User: The target is the Arabidopsis thaliana BTB/POZ domain-containing protein At4g08455: MRCISCREEYLPRNAGTCKECYVEAGETEEELKREIDDLKAKVAFLRLSSSLDHGTSSTSRSFTDVVLIASEDNAGSPPIPAHKSVLVSRSPVFKAMLENEMEESLSGTIKISDVSYDALRTFVYYLYTAEACLDEQMACDLLVMSEKYQVKHLKSYCERFLVTKLSPDNSLMTYAFAHQHNAKHVLDAALSQIVENMDKLTKREEYMELVEKDPRLIVEIYEAYLSKQVNTAAGGTSTSKTS

The starting nanobody, numbered sequentially along its chain, is: EVQLVESGGGLVQPGGSLRLSCAASRFHFSKYAMYWVRQAPGKGLEWVSEIEQDGSGTKYPDSVKGRFTISRDNAKNTLYLQMNSLRPEDTAVYYCAAGSHRPFSPTKQYFDSRGQGTLVTVSS

Modelled complex:
Amino acid sequence: MRCISCREEYLPRNAGTCKECYVEAGETEEELKREIDDLKAKVAFLRLSSSLDHGTSSTSRSFTDVVLIASEDNAGSPPIPAHKSVLVSRSPVFKAMLENEMEESLSGTIKISDVSYDALRTFVYYLYTAEACLDEQMACDLLVMSEKYQVKHLKSYCERFLVTKLSPDNSLMTYAFAHQHNAKHVLDAALSQIVENMDKLTKREEYMELVEKDPRLIVEIYEAYLSKQVNTAAGGTSTSKTS
Amino acid sequence: EVQLVESGGGLVQPGGSLRLSCAASRFHFSKYAMYWVRQAPGKGLEWVSEIEQDGSGTKYPDSVKGRFTISRDNAKNTLYLQMNSLRPEDTAVYYCAAGSHRPFSPTKQYFDSRGQGTLVTVSS
Repeated sequence: MRCISCREEYLPRNAGTCKECYVEAGETEEELKREIDDLKAKVAFLRLSSSLDHGTSSTSRSFTDVVLIASEDNAGSPPIPAHKSVLVSRSPVFKAMLENEMEESLSGTIKISDVSYDALRTFVYYLYTAEACLDEQMACDLLVMSEKYQVKHLKSYCERFLVTKLSPDNSLMTYAFAHQHNAKHVLDAALSQIVENMDKLTKREEYMELVEKDPRLIVEIYEAYLSKQVNTAAGGTSTSKTS
Repeated sequence: EVQLVESGGGLVQPGGSLRLSCAASRFHFSKYAMYWVRQAPGKGLEWVSEIEQDGSGTKYPDSVKGRFTISRDNAKNTLYLQMNSLRPEDTAVYYCAAGSHRPFSPTKQYFDSRGQGTLVTVSS
């Protein structure tokens, strides 16, 4: 019997894994667990969540020097206090805004339109902690904000979440969303779903709407579909009529 | 960094005309359906006009149909609103906005970006 890991022959005791590879895998696992624990401790040390969780008395002790306001709900949205140094370190867009003596740098207020308070709060929390509680709507909101403020780490996080939520039913609109925001991992995953379900999806109202509204997306989908059909035909039967 | 900048607002008498402009930067303007929305004092946002990505389709609510014309120039990354036969009820801050495709929110139009707005006042 050959080990599936090292391909050396062994006595059949661990189905497909020799004793030496089994022990080595166990030692590697323990090393990775220790490394994960060490990294978790480092993250806990670096995380600044305590400066965001305190009330009004902690705000003065936290030394915040800027506020963000979700303009979508002017009257009901509390300001979100933050540190310019954190915003600048996480976002080239905030860096340009706050270092070049723009109006926001001088006033200490950043107004952000077309975002809910909850999305803005979650976005700021991510800049401090690298964590966000996502659902489908929040992942889209934060992906848009991560693109706008060039927070690549958050964009990748949202992309991974959206890929896990991908289904044939939402693939067309997810493709269109990912295309608008240059979300390549989501785009490729959605396109693969579309191509594999082309027969059903080309009959849906969303498909006809995309044909009318943005035919470039449809051309890209169709080109991917044709490329897959050619590769499938080449894999199964030669198409020797080219010369 | 500001992605959308509206201009062309001002004071005009009833029956007059204004042309609003919106300059877009730092995003792929031609990938977005574009919108004009307005906010009158003490009211919420009201949809005013929509134009599809290539400029081929336009939509208007009955309140402005026939008086307002939306257009776009994708080569210049610019959106326009021609407003004719203005009425006092058209007084508002006018915003341009970039429409978002959203896979999980079927009922609300989302905007990825909205400008600071330009004030239009229609008064004698």

Expert: All structures and binding effects here are computed predictions, not measurements.

User: The first step is H101F/S105H, in the binder's CDR3. H101 rests against target M173, A176, F177 and Q180, and S105 hydrogen-bonds to target Q137. Does this variant bind more tightly than the start?

Expert: No, predicted binding is essentially unchanged, so the start remains the current lead. F101 trades target M173 for L210 and K213 and keeps a backbone hydrogen bond to Q180, while H105 still bonds to Q137. The replacements seem to fill much the same roles.

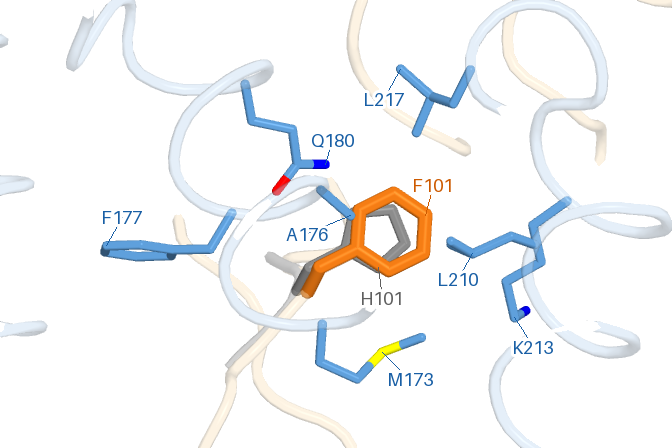
H101F among target M173, F177, Q180 and L210, with the old side chain gray, the new one orange and target residues blue. Here and below, any dashes link polar atoms that lie close in one sampled model; the text follows the consensus of the predictions, so the two can differ.

User: Next is H101I/P103N. Binder H101 sits as before, and P103 nestles against target C140, M173, T174 and F177. Is it true that this impairs recognition?

Expert: True, predicted recognition is greatly impaired, and the pair is dropped. The binder has no reliable placement. Replacing a rigid, nonpolar proline with polar asparagine may spoil the fit to this largely hydrophobic patch, but neither edit is tested alone.

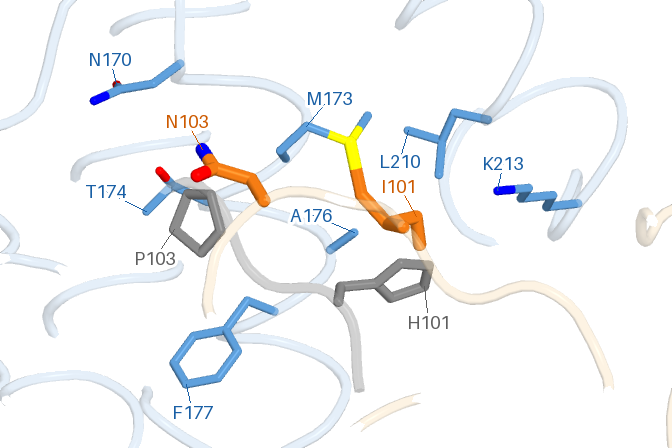
H101I/P103N with target M173, T174, A176 and F177.

User: Binder S100 grazes target F177, Q180 and H181, while F104 lies against E136, C140, L162, K165 and N170. Can I order S100K/F104E without worrying about losing binding?

Expert: No, binding is expected to drop sharply, so the current lead stays. The new contacts are uncertain. A charge replacing the packed ring could be costly, as could a long lysine at position 100.

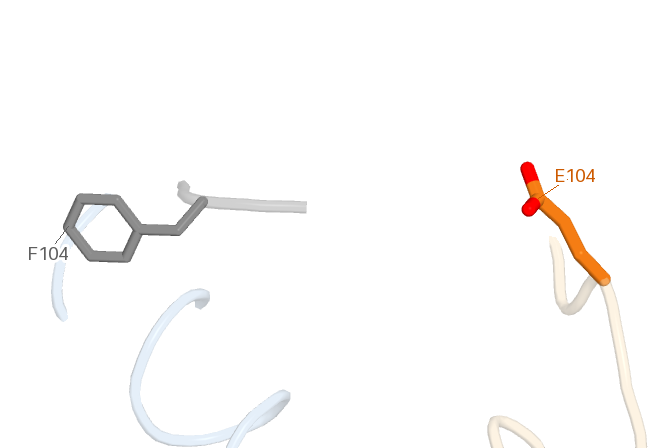
F104E, with the old binder laid onto the new pose and no target residue near enough to draw.

User: Does binding survive G57Y/H101Y intact? Binder G57, in CDR2, has no lasting target contact, and H101 touches the patch around target F177.

Expert: Yes, and predicted binding improves, making this the current lead. Y57 reaches target E212. Y101 lies against A176, F177, Q180 and L210, retaining the backbone bond to Q180. The larger side chains plausibly cover more surface, though neither can take sole credit.

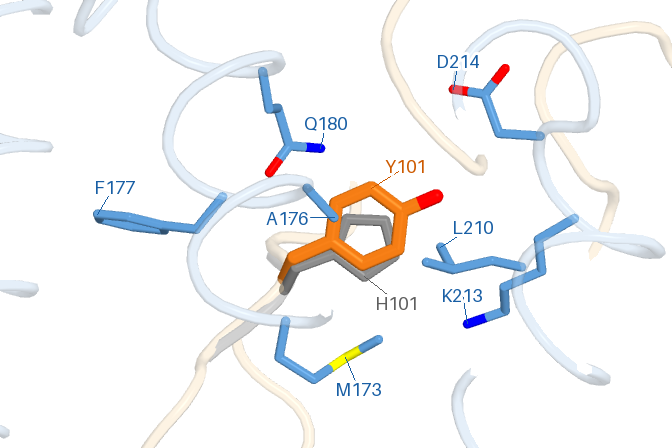
H101Y with target A176, F177, Q180 and L210.

User: S100E/Y101H changes the binder serine skimming target F177, Q180 and H181, and removes the tyrosine touching L210. Does it bind more tightly than the current lead?

Expert: No, modelled binding is far weaker, and both edits are discarded. No dependable pose emerges. Since the start accommodates H101, I suspect glutamate fits poorly at position 100, but the effects are not separated.

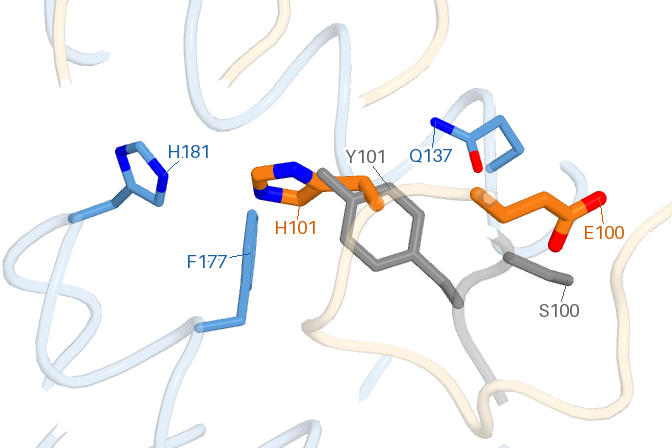
S100E/Y101H near target Q137, F177 and H181, with the old binder laid onto the new pose.

User: Binder K31, in CDR1, hydrogen-bonds to target N182 and the H179 backbone, and Y101 contacts the F177 patch. K31Q/Y101H would impair recognition: true?

Expert: True, predicted recognition suffers badly, so the current lead stands. The complex is too uncertain to describe. Shorter, uncharged glutamine may fail to reproduce lysine's bonds, and losing the tyrosine may contribute.

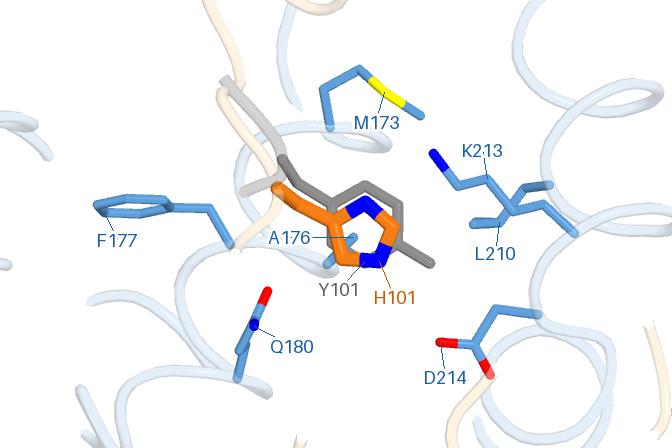
Y101H among target A176, F177, Q180 and L210.

User: Binder Q53, in CDR2, leans on target D214. Can I order Q53Y without losing binding?

Expert: No, binding is predicted to drop, and Q53 stays. The variant cannot be placed with confidence. A slim, flexible amide may suit the neighbouring aspartate better than a bulky ring does.

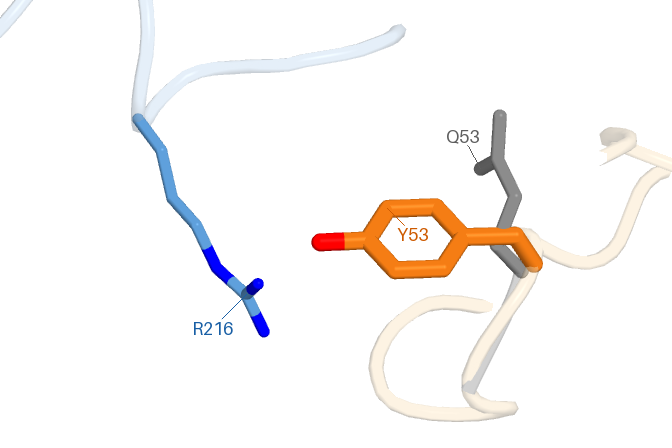
Q53Y near target R216, with the old binder laid onto the new pose.

User: Next door, binder E52 touches target K213. Does binding survive E52S intact?

Expert: Yes, and computed binding improves greatly, so E52S joins the current lead. S52 still touches target K213, binder Y57 now meets that lysine too, and binder K31 gains a backbone bond to target Q180. Glutamate might seem the natural partner for lysine, but E52 shows no salt bridge. Smaller serine may let CDR2 settle without burying a charge.

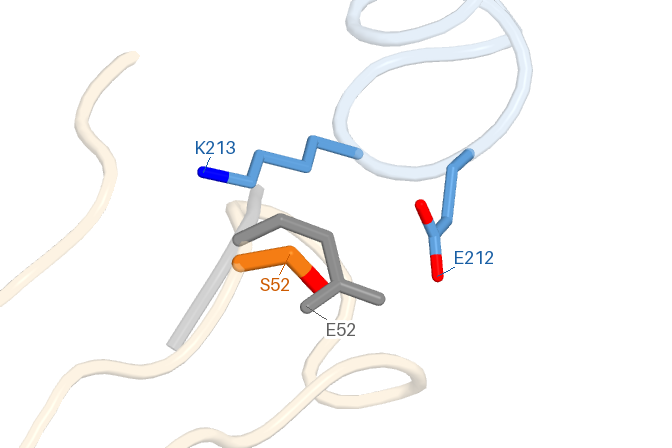
E52S beside target E212 and K213.

User: Binder Y101 now contacts target M173, A176, F177, Q180, L210 and L217 and hydrogen-bonds to D214. Does Y101F bind more tightly than the current lead?

Expert: No, predicted binding is weaker, and tyrosine stays. F101 keeps most of the packing and adds target K213, but loses L217 and the D214 bond. Binder Q53 also loses its bond to D214, and Y57 leaves target E212 and K213. The cost may come from this wider loosening of CDR2.

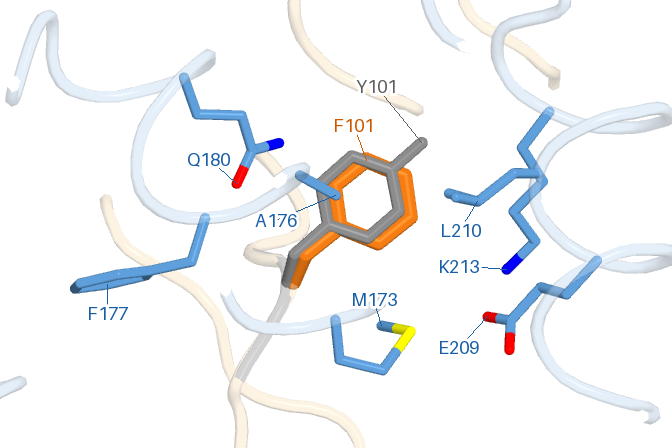
Y101F with target M173, F177, L210 and K213.

User: Binder S113, at the end of CDR3, only brushes target D114. Is it true that S113P impairs recognition?

Expert: True, modelled recognition declines, and the edit is set aside. P113 finds no steady partner. Binder K31 loses its backbone bond to target Q180, while binder Y101 and R102 lose target L217 and C140, respectively. Proline's constrained backbone may shift the loop.

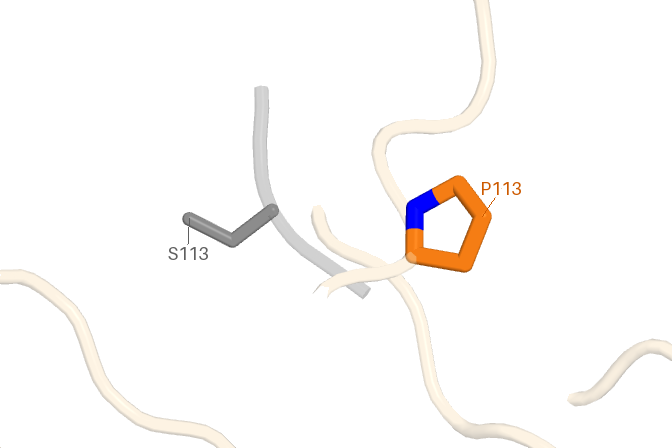
S113P, with the old binder laid onto the new pose and no target residue within drawing range.

User: Can I order S113Y, at that same serine beside target D114, without risking binding?

Expert: Yes, binding is expected to improve, and this becomes the current lead. Y113 rests on target K148. A ring can lie along lysine's hydrocarbon stem, probably adding contact that serine is too short to make.

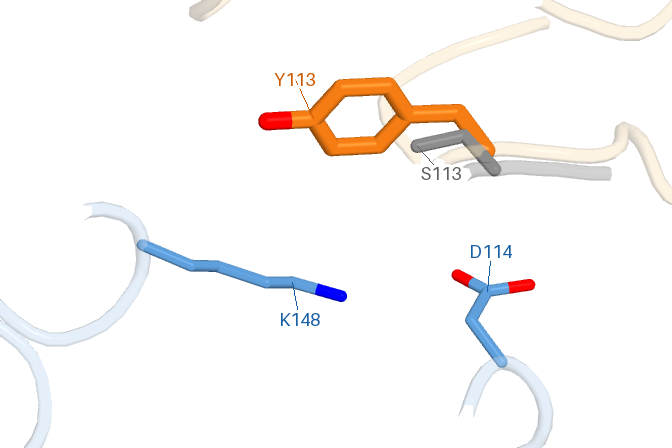
S113Y with target D114 and K148.

User: Does binding survive Y101V intact? Binder Y101 still spans the target's F177 patch and bonds to D214.

Expert: Yes, predicted binding is about the same, and the current lead keeps Y101. V101 holds target A176, F177 and Q180, including the backbone bond, but gives up M173, L210, L217 and D214. Neither the ring nor the D214 bond therefore seems essential. The contacts do not readily explain why valine is tolerated when phenylalanine is costly.

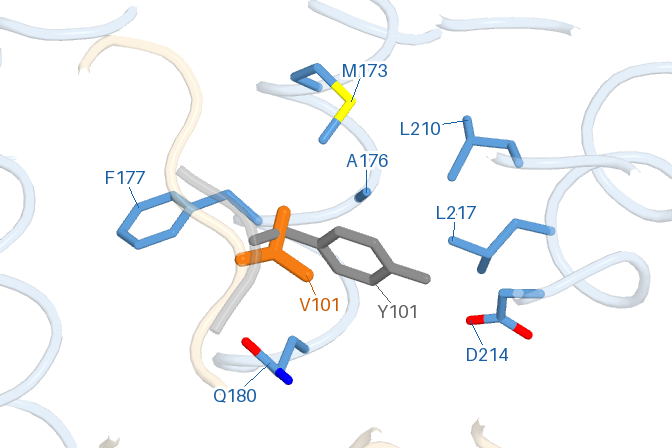
Y101V among target A176, F177, Q180 and D214.

User: Binder H28, in CDR1, makes only glancing contact with target N182. Does H28N bind more tightly than the current lead?

Expert: No, computed binding hardly changes, so H28 stays. N28 has no persistent target contact, which suggests a peripheral position.

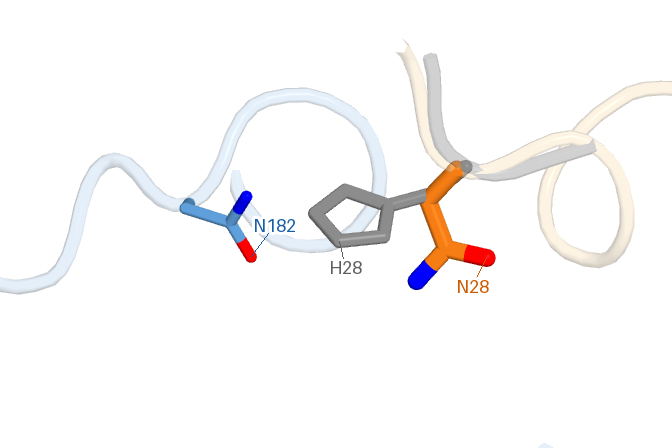
H28N near target N182.

User: Binder P103 sits against target C140, M173, T174 and F177, and Y113 against K148. P103Y/Y113R would impair recognition: true?

Expert: True, predicted recognition falls steeply, and the pair is rejected. No trustworthy pose remains. Tyrosine may crowd the proline's site, and arginine may repel target K148, but this step cannot apportion the loss.

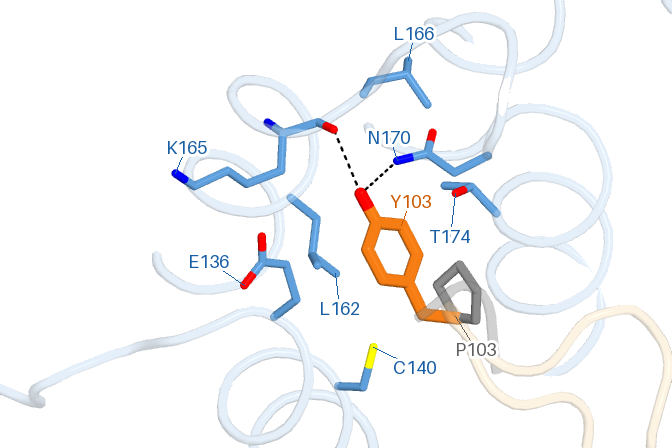
P103Y with target C140, L162, N170 and T174.

User: Which design is best overall?

Expert: The E52S/G57Y/H101Y/S113Y variant, which has a confidently modelled interface and is predicted to bind far better than the start: EVQLVESGGGLVQPGGSLRLSCAASRFHFSKYAMYWVRQAPGKGLEWVSEISQDGSYTKYPDSVKGRFTISRDNAKNTLYLQMNSLRPEDTAVYYCAAGSYRPFSPTKQYFDYRGQGTLVTVSS

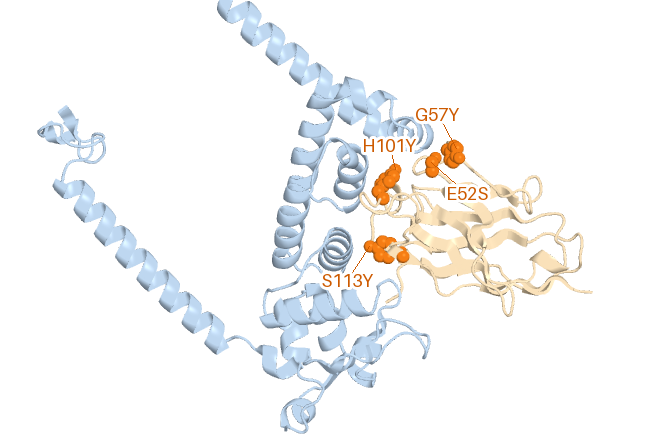
The whole final complex, with the target pale blue, the binder pale orange and side chains that differ from the start as orange spheres.

User: What does this target want from a binder?

Expert: The predictions favor a CDR3 that lays nonpolar side chains on the target's helices: P103 and F104 around target C140, and tyrosine or valine at 101 against A176, F177 and Q180. Polar contacts surround them. Binder R102 forms a salt bridge with target D141, binder D112 bonds to target H181, and binder K31 to target H179 and N182.

They also favor small serine at binder 52 and glutamine at 53, facing target K213 and D214, and tyrosine at 113 against target K148. Tyrosine at 57 fits beside target E212, though its benefit is seen only together with H101Y.

In the binder, they argue against tyrosine at 53, phenylalanine in place of Y101, and proline at 113. Charges at 100 or 104, arginine at 113, and replacing K31 or P103 also look risky, although that evidence comes only from paired edits.